User: What surface does this nanobody cover on its target, a two-component system response regulator from Cyanobacteriota?

Target: MTKRILIVDDEEDIRDVVRVSIEEFAGWLAMTAASGGEGLQIARTEALDVILMDISMPDMDGFQMCEALKADTQTQNIPVVVLTAKALQGDSDRFAKLDVAGVITKPFNPITVWRQVAEIMDWSV

Starting nanobody: QLQLVESGGGLVQAGGSMRLSCAASRNVNIALMGWHRQAPGKQRELVAKILFSDIKYADSVKGRFTISRDNTKNTVYLQMNSLKVEDTAVYYCAALLFDTLEKYWGQGTQVTVSS

Computed backbone of the complex, before any changes:
């Protein structure tokens, strides 16, 4: 069954890499958002299996987006997988409050990152 | 470190064609490779980019320009057809390496399209 993925990252080239990885190597459907606001709008109107979100960028409002997703009955059950730099290991308590499904550390392998998503989500691939 | 060297620029008549090359100093098979350009007095803009089988073009060049890659030569090409005076710019090769998240730029090659 084709998985439906939303990628939220303010850096276009990173969004492109993750999108291409998902589409080319997993055969899943990828949607993209450049901001938390755009991401929330898509999450409220599209059926999604997981949101891949970069929360570690300084100009990203990813924590606020995660909080908004959990507060809204339309989106509260969509799993979130965080794409993060190593520094986020010190923010594990903040992530526990957000109830995220898992964490993928940057840098990642663009050929195989979809497998990491499948492992976190316990999807058969 | 990665070095990018552009070649193939020069003077061409409007309606003509030109091929740019960007040679990388090491393997770039998993890199996001691209061409950007900067016309006098304007900001640098994306022209085309390629990652695996995914290719994107700026609207202003779609249908006229073709990006391609030869992984055996670590080289990316930009075939420019039906050239217009407004295509006059310095053309830069760019690479984003995902194993380091580092972005690299070439020094650029001048393309001048005369009427």
């Amino acid at each position: 069954m084709t998985k439906r993925i939303l990628i939220v990252d303010d850096e276009e080239d990173i969004r492109d890499v993750v999108r291409v990885s998902i589409e080319e190597f997993a055969g899943w459907l990828a949607m993209t958002a450049a901001s938390g606001g755009e991401g929330l709008q898509i999450a409220r109107t599209e059926a999604l299996d997981v949101i891949l979100m970069d929360i570690s960028m300084p100009d990203m409002d990813g924590f606020q987006m995660c909080e908004a997703l959990k507060a809204d009955t339309q989106t509260q059950n969509i799993p979130v997988v965080v794409l993060t730099a190593k520094a986020l290991q010190g923010d594990s308590d903040r992530f526990a409050k957000l109830d995220v499904a898992g964490v993928i550390t940057k840098p990642f392998n663009p050929i195989t990152v979809w497998r990491q998503v499948a492992e976190i989500m316990d999807w058969s691939v | 470190q990665l070095q990018l060297v552009e070649s193939g620029g020069g003077l061409v008549q409007a309606g003509g064609s030109m091929r740019l090359s960007c040679a990388a100093s090491r393997n770039v098979n998993i890199a996001l490779m691209g061409w950007h350009r900067q016309a006098p007095g304007k900001q640098r803009e994306l022209v085309a980019k390629i990652l695996f089988s995914d290719i994107k073009y700026a609207d202003s060049v779609k249908g006229r320009f073709t990006i391609s890659r030869d992984n055996t030569k670590n080289t990316v090409y930009l075939q420019m057809n039906s050239l217009k005076v407004e295509d006059t710019a310095v053309y830069y090769c760019a690479a984003l390496l995902f194993d380091t998240l580092e972005k690299y730029w070439g020094q650029g090659t001048q393309v001048t399209v005369s009427s």

Reply: It covers a helical stretch of the target, running from acidic Glu12, Asp13 and Asp16 to hydrophobic Val17, Val20 and Phe25, and a neighbouring loop carrying Pro107, Pro110 and Ile111. Numbering is sequential along each chain, with no antibody scheme. All structures and outcomes here are computed predictions, unverified by measurement.

User: For the first round, what happens to binding with aspartate in place of the binder's Lys49 and isoleucine in place of its Asp54?

Reply: Predicted binding gets much weaker. In CDR2, Lys49 forms salt bridges with the target's Glu12, Asp13 and Asp16, while Asp54 pairs with target Arg19 and rests against Val20. The variant has no reliable pose. An acid facing three acids probably causes repulsion, though either replacement could contribute.

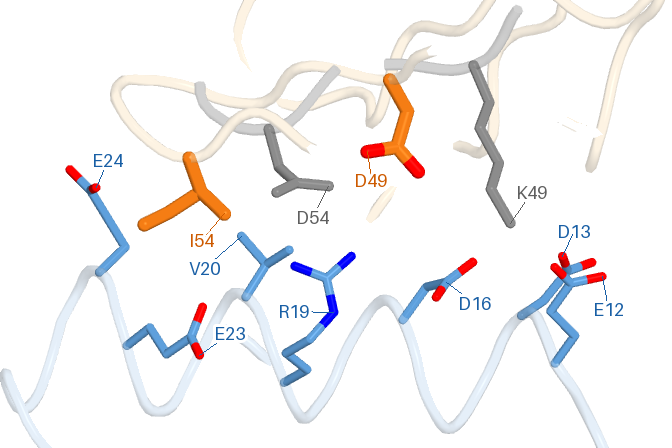
Aspartate in place of Lys49 and isoleucine in place of Asp54, old side chains gray and new orange, with target residues including Glu12, Asp13, Asp16 and Arg19 in blue. Dashes in these pictures mark polar contacts in a single prediction; the description keeps to bonds found in a majority of the models.

User: Is proline in place of Lys49, with tryptophan in place of Phe52, likely to strengthen binding?

Reply: No, it is predicted to weaken it greatly. Proline cannot supply lysine's salt bridges, and tryptophan may crowd the spot where Phe52 meets the target's Val20, Phe25 and Pro110. Without a dependable pose, both explanations are inferences.

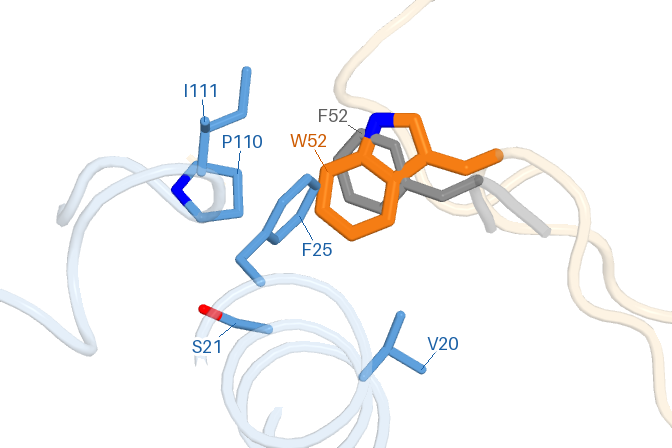
Tryptophan in place of Phe52, laid onto the earlier design's pose, near target Val20, Phe25 and Pro110.

User: Is it correct that arginine in place of both Ser53 and Lys103 outperforms the running best?

Reply: No, predicted performance is on par. Position 53 trades a hydrogen bond to target Glu24 for a salt bridge, and position 103 keeps its bridge to target Asp13. The new charge pair may barely repay the cost of shedding water.

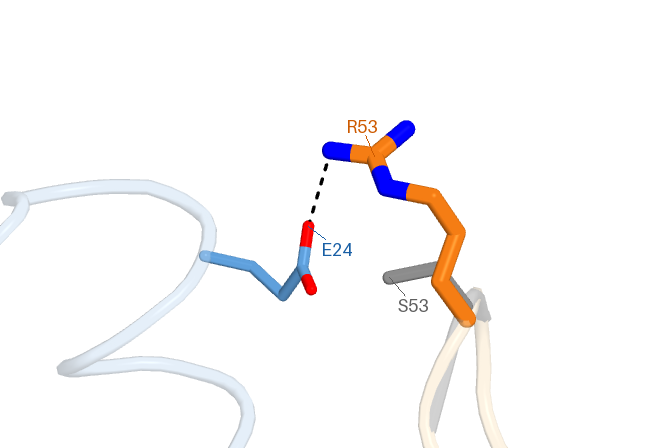
Arginine in place of Ser53, beside target Glu24.

User: Would you expect threonine in place of Leu32 and arginine in place of Asp54 to help engagement?

Reply: No, I expect them to hinder it severely. Leu32, in CDR1, lies against target Asp13, and threonine offers less nonpolar surface. Arginine could also repel target Arg19. The variant cannot be placed reliably, and the two effects remain entangled.

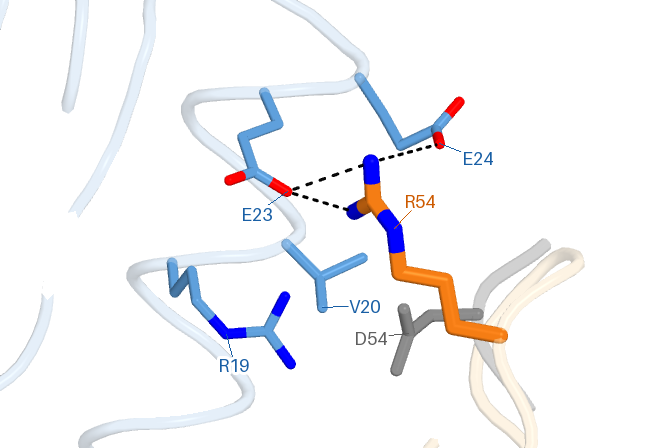
Arginine in place of Asp54, with target Arg19, Val20, Glu23 and Glu24.

User: What happens if we go with glutamate in place of Asp54?

Reply: Predicted binding is roughly unchanged. The longer acid keeps the bridge to target Arg19, but leaves Val20 and approaches the like-charged Glu23, apparently at little net cost.

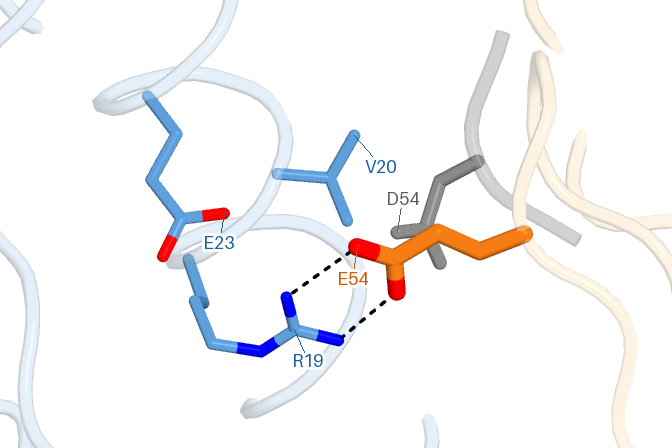
Glutamate in place of Asp54, with target Arg19, Val20 and Glu23.

User: Are leucine in place of Asn29 and glycine in place of Phe52 likely to strengthen binding?

Reply: No, modelled binding is far weaker, with no trustworthy pose. Asn29 has no steady partner on the target, whereas glycine removes the ring that covers target Val20, Phe25 and Pro110. That loss is the likelier cause, although this round does not isolate it.

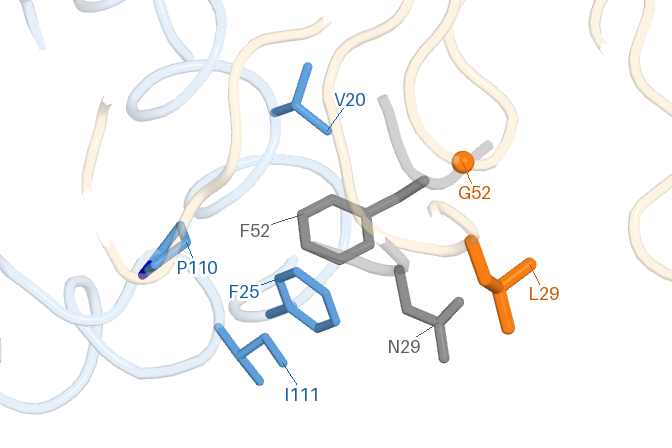
Glycine in place of Phe52 and leucine in place of Asn29, with target Val20, Phe25, Pro110 and Ile111.

User: Is it fair to say phenylalanine in place of Asp54 beats the running best?

Reply: No, they are predicted to be level. The salt bridge goes, and the ring lies across the target's Asp16, Arg19 and Val20. Binder Lys56 switches from target Asp16 to Glu12, moving clear of Arg19's positive charge. These gains plausibly offset the lost bridge.

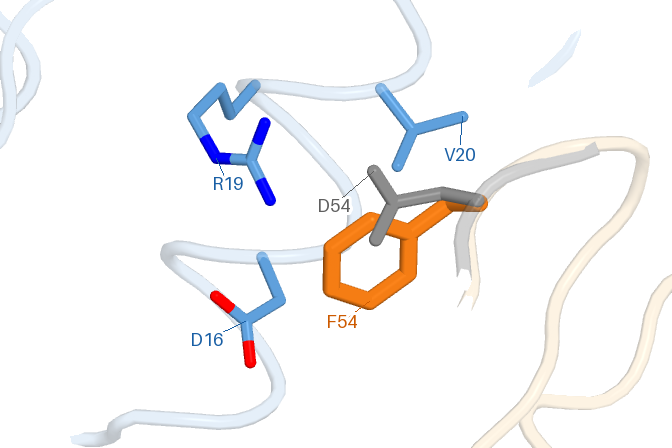
Phenylalanine in place of Asp54, with target Asp16, Arg19 and Val20.

User: Would you expect asparagine in place of Lys49 to help?

Reply: No, it should hinder engagement, according to the prediction. No convincing pose emerges, and a neutral amide cannot form salt bridges with the target's three acids. This lone replacement points to Lys49 itself as important.

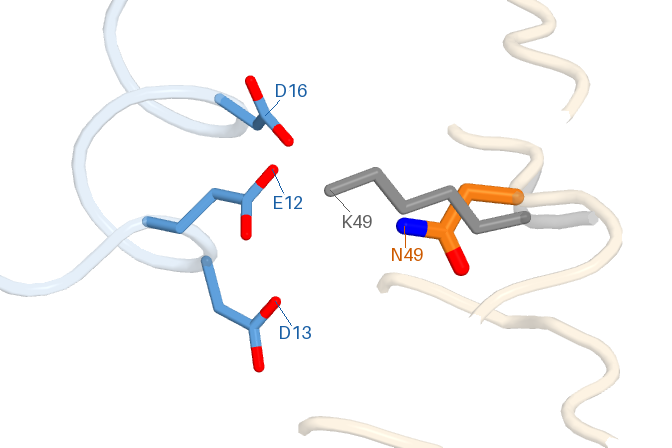
Asparagine in place of Lys49, with target Glu12, Asp13 and Asp16.

User: What happens with isoleucine in place of Leu32 and tryptophan in place of Asp54?

Reply: Very little changes in computed binding. Isoleucine keeps contact with target Asp13 and adds Val17. Tryptophan exchanges the bridge to target Arg19 for contact with Asp16 while retaining Val20, and binder Lys56 again turns to target Glu12. The exchanges seem to balance.

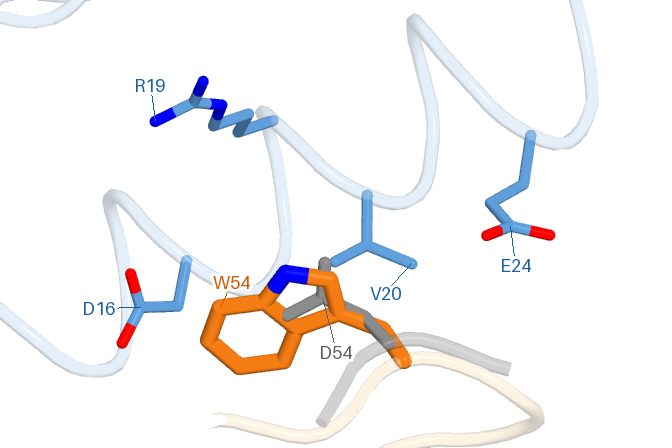
Tryptophan in place of Asp54, with target Asp16, Arg19, Val20 and Glu24.

User: Is histidine in place of Leu32 likely to strengthen binding?

Reply: No, the prediction is weaker binding. Leucine sits against target Asp13, while histidine only grazes it. The flat, more polar ring probably fills this space less well.

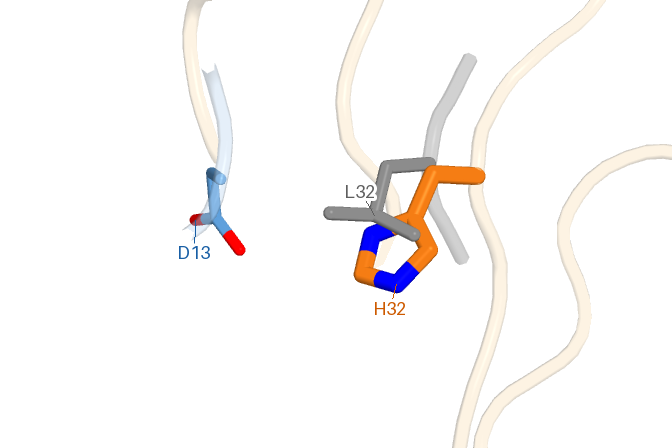
Histidine in place of Leu32, beside target Asp13.

User: Is it correct that arginine in place of Lys103, on its own, outperforms the running best?

Reply: No, modelled performance is comparable. Both side chains form a salt bridge from CDR3 to target Asp13, suggesting that either positive group serves.

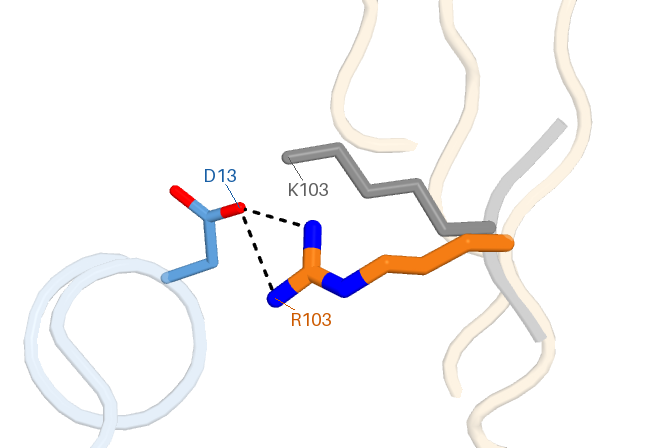
Arginine in place of Lys103, beside target Asp13.

User: Would you expect phenylalanine in place of Asp54 and tryptophan in place of Phe98 to help?

Reply: No, predicted engagement seems unaffected. Trp98 keeps the contacts with target Val17 and Pro110 and also reaches Ile14. Phe54 covers target Asp16 and Val20, with the same switch by binder Lys56. Since Phe54 alone is neutral, the larger ring at 98 appears to add little.

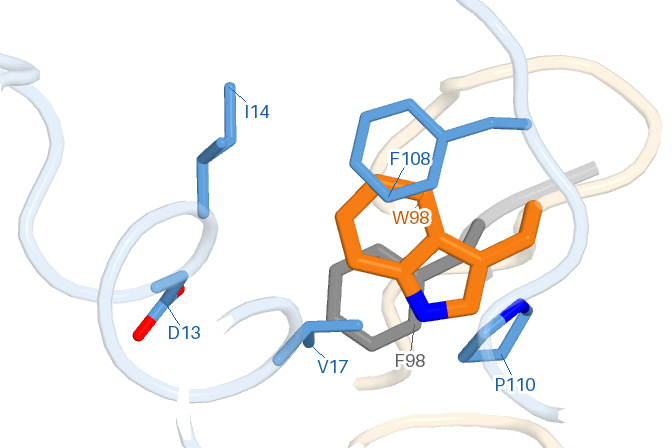
Tryptophan in place of Phe98, with target Ile14, Val17 and Pro110.

User: What happens with proline in place of Leu32 and tyrosine in place of Phe98?

Reply: Binding is predicted to weaken. Proline touches target Val17 instead of Asp13, while tyrosine preserves the contacts with target Val17 and Pro110. Proline may strain CDR1, or the hydroxyl may be costly to bury; the contacts do not settle it.

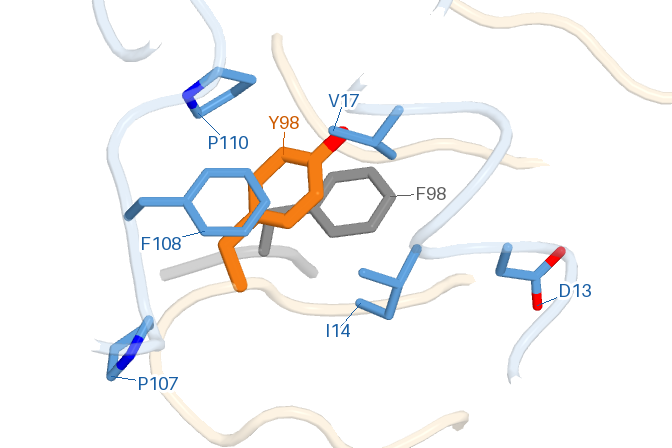
Tyrosine in place of Phe98, with target Ile14, Val17 and Pro110.

User: Are aspartate in place of Leu96 and valine in place of Phe98 likely to strengthen binding?

Reply: No, computed binding drops, and the pose is uncertain. Leu96 touches target Asp13, so an acid there may be repelled. Valine may also be too short to span target Val17 and Pro110 as the ring does. The starting design remains the running best.

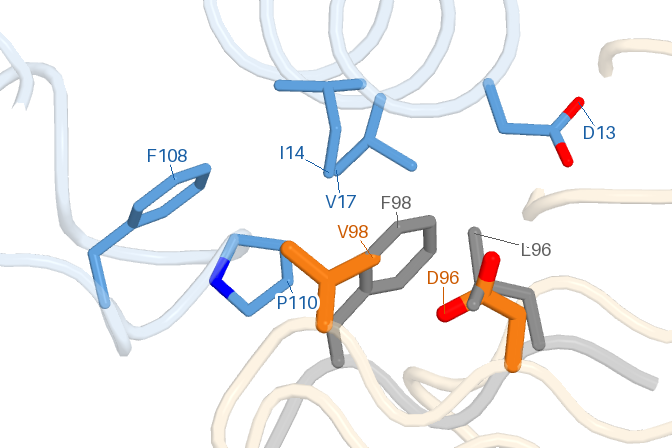
Valine in place of Phe98 and aspartate in place of Leu96, with target Asp13, Val17 and Pro110.

User: Is it correct that tyrosine in place of Leu51, with aspartate in place of Thr100, outperforms the running best?

Reply: Yes, it is predicted to, and both replacements carry forward. Tyrosine keeps leucine's contacts with target Val17 and Val20 and adds a hydrogen bond to Ser21. Asp100 just brushes target Pro107, where threonine has no steady contact. Binder Leu32 gains target Val17, while binder Phe52 loses target Pro110. The hydrogen bond is a plausible contributor, but neither replacement is tested alone.

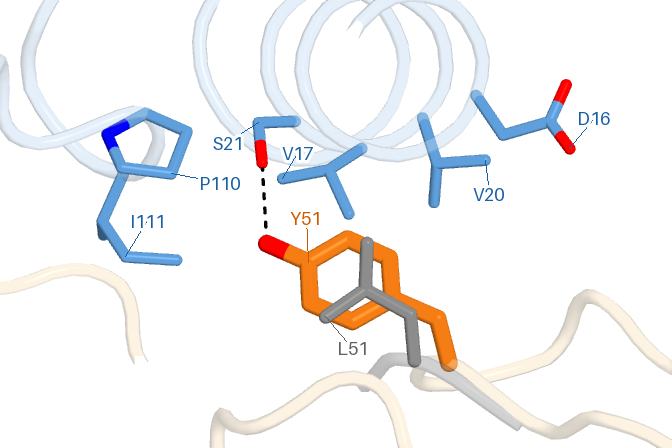
Tyrosine in place of Leu51, with target Val17, Val20 and Ser21.

User: Would you expect tryptophan in place of Leu101 to help this new running best?

Reply: Yes, I expect it to help, and it is kept. Leucine touches only target Pro107. Tryptophan reaches the target's Ile14, Pro107, Phe108 and Pro110 and hydrogen-bonds to the Phe108 backbone. Its broad ring and NH donor seem to suit this loop, outweighing binder Leu96's lost contact with target Asp13.

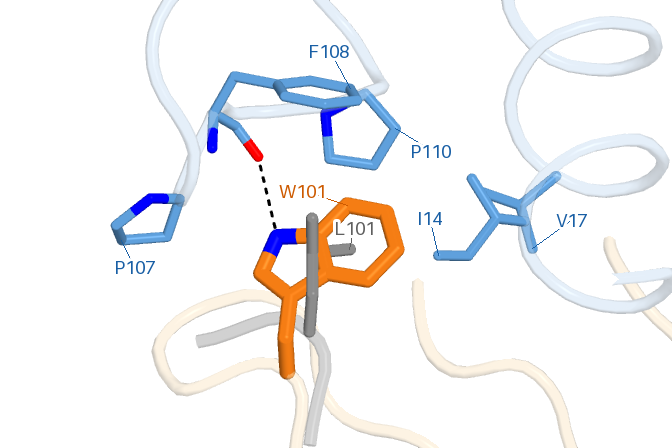
Tryptophan in place of Leu101, with target Ile14, Pro107, Phe108 and Pro110.

User: What happens if we now go with tryptophan in place of Asp54?

Reply: Predicted binding improves, making this the running best. The ring lies on target Asp16 and Val20, although the bridge to Arg19 goes, as does binder Ser53's hydrogen bond to target Glu24. Burying more surface may compensate. The same replacement is neutral alongside Ile32 in the starting design, so context seems to matter; the ring's contacts, alike in both, do not explain why.

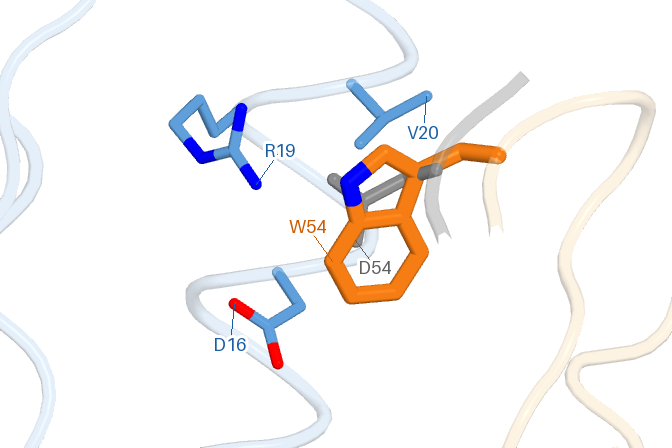
Tryptophan in place of Asp54, with target Asp16, Arg19 and Val20.

User: Are glycine in place of Lys49 and aspartate in place of Trp54 likely to strengthen binding?

Reply: No, modelled binding falls sharply. Asp54 recovers its bridge to target Arg19, and binder Lys56 bridges to target Asp16, but glycine loses all of Lys49's salt bridges. Undoing the previous gain probably accounts for some of the fall, and losing the lysine for the rest.

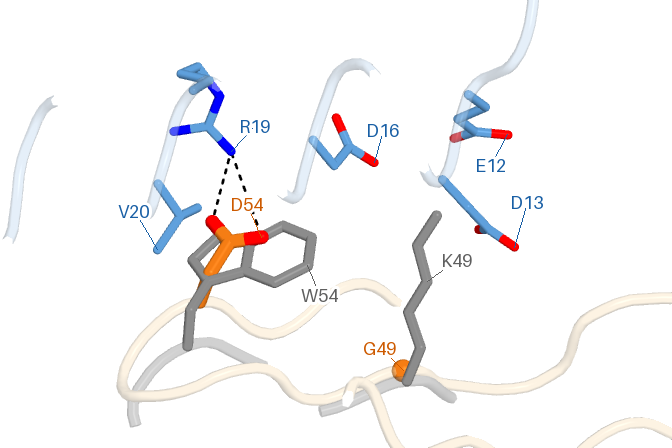
Aspartate in place of Trp54 and glycine in place of Lys49, with target Glu12, Asp13, Asp16 and Arg19.

User: Which design is best overall?

Reply: The one carrying Tyr51, Trp54, Asp100 and Trp101. It is predicted to bind far better than the start, with a confidently modelled interface.

Final nanobody: QLQLVESGGGLVQAGGSMRLSCAASRNVNIALMGWHRQAPGKQRELVAKIYFSWIKYADSVKGRFTISRDNTKNTVYLQMNSLKVEDTAVYYCAALLFDDWEKYWGQGTQVTVSS

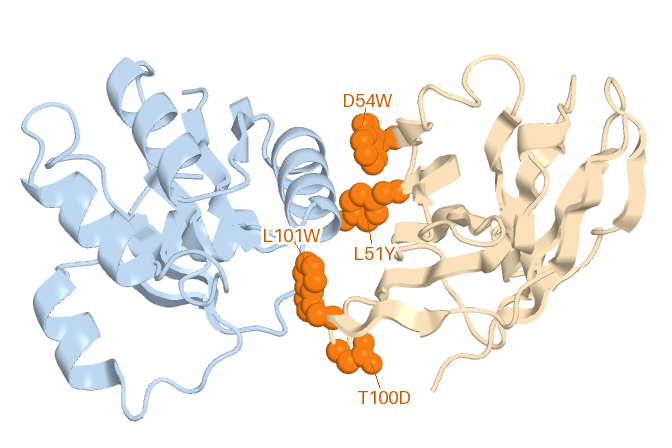
The whole final complex, target pale blue and binder pale orange, with side chains that differ from the start as orange spheres.

User: What does this target want from a binder?

Reply: The predictions favor positive charge facing the target's Glu12, Asp13 and Asp16. Binder Lys49 appears central, since every variant without it fares worse. It is joined by Lys56 and by lysine or arginine at 103.

Nearby, they favor aromatic rings, especially ones that also make a hydrogen bond: binder Tyr51 reaching target Ser21, and binder Trp101 reaching the backbone of target Phe108. The binder's Phe52 and Phe98 cover hydrophobic patches, with tryptophan tolerated at 98, and leucine or isoleucine suits position 32. Position 54 accepts acids or aromatics, with tryptophan preferred over aspartate in the final setting.

The predictions argue against removing Lys49 or putting histidine at 32. Less firmly, because the evidence comes from paired replacements, they discourage shrinking the rings at 52 and 98, threonine or proline at 32, arginine at 54 near target Arg19, and an acid at 96 near target Asp13.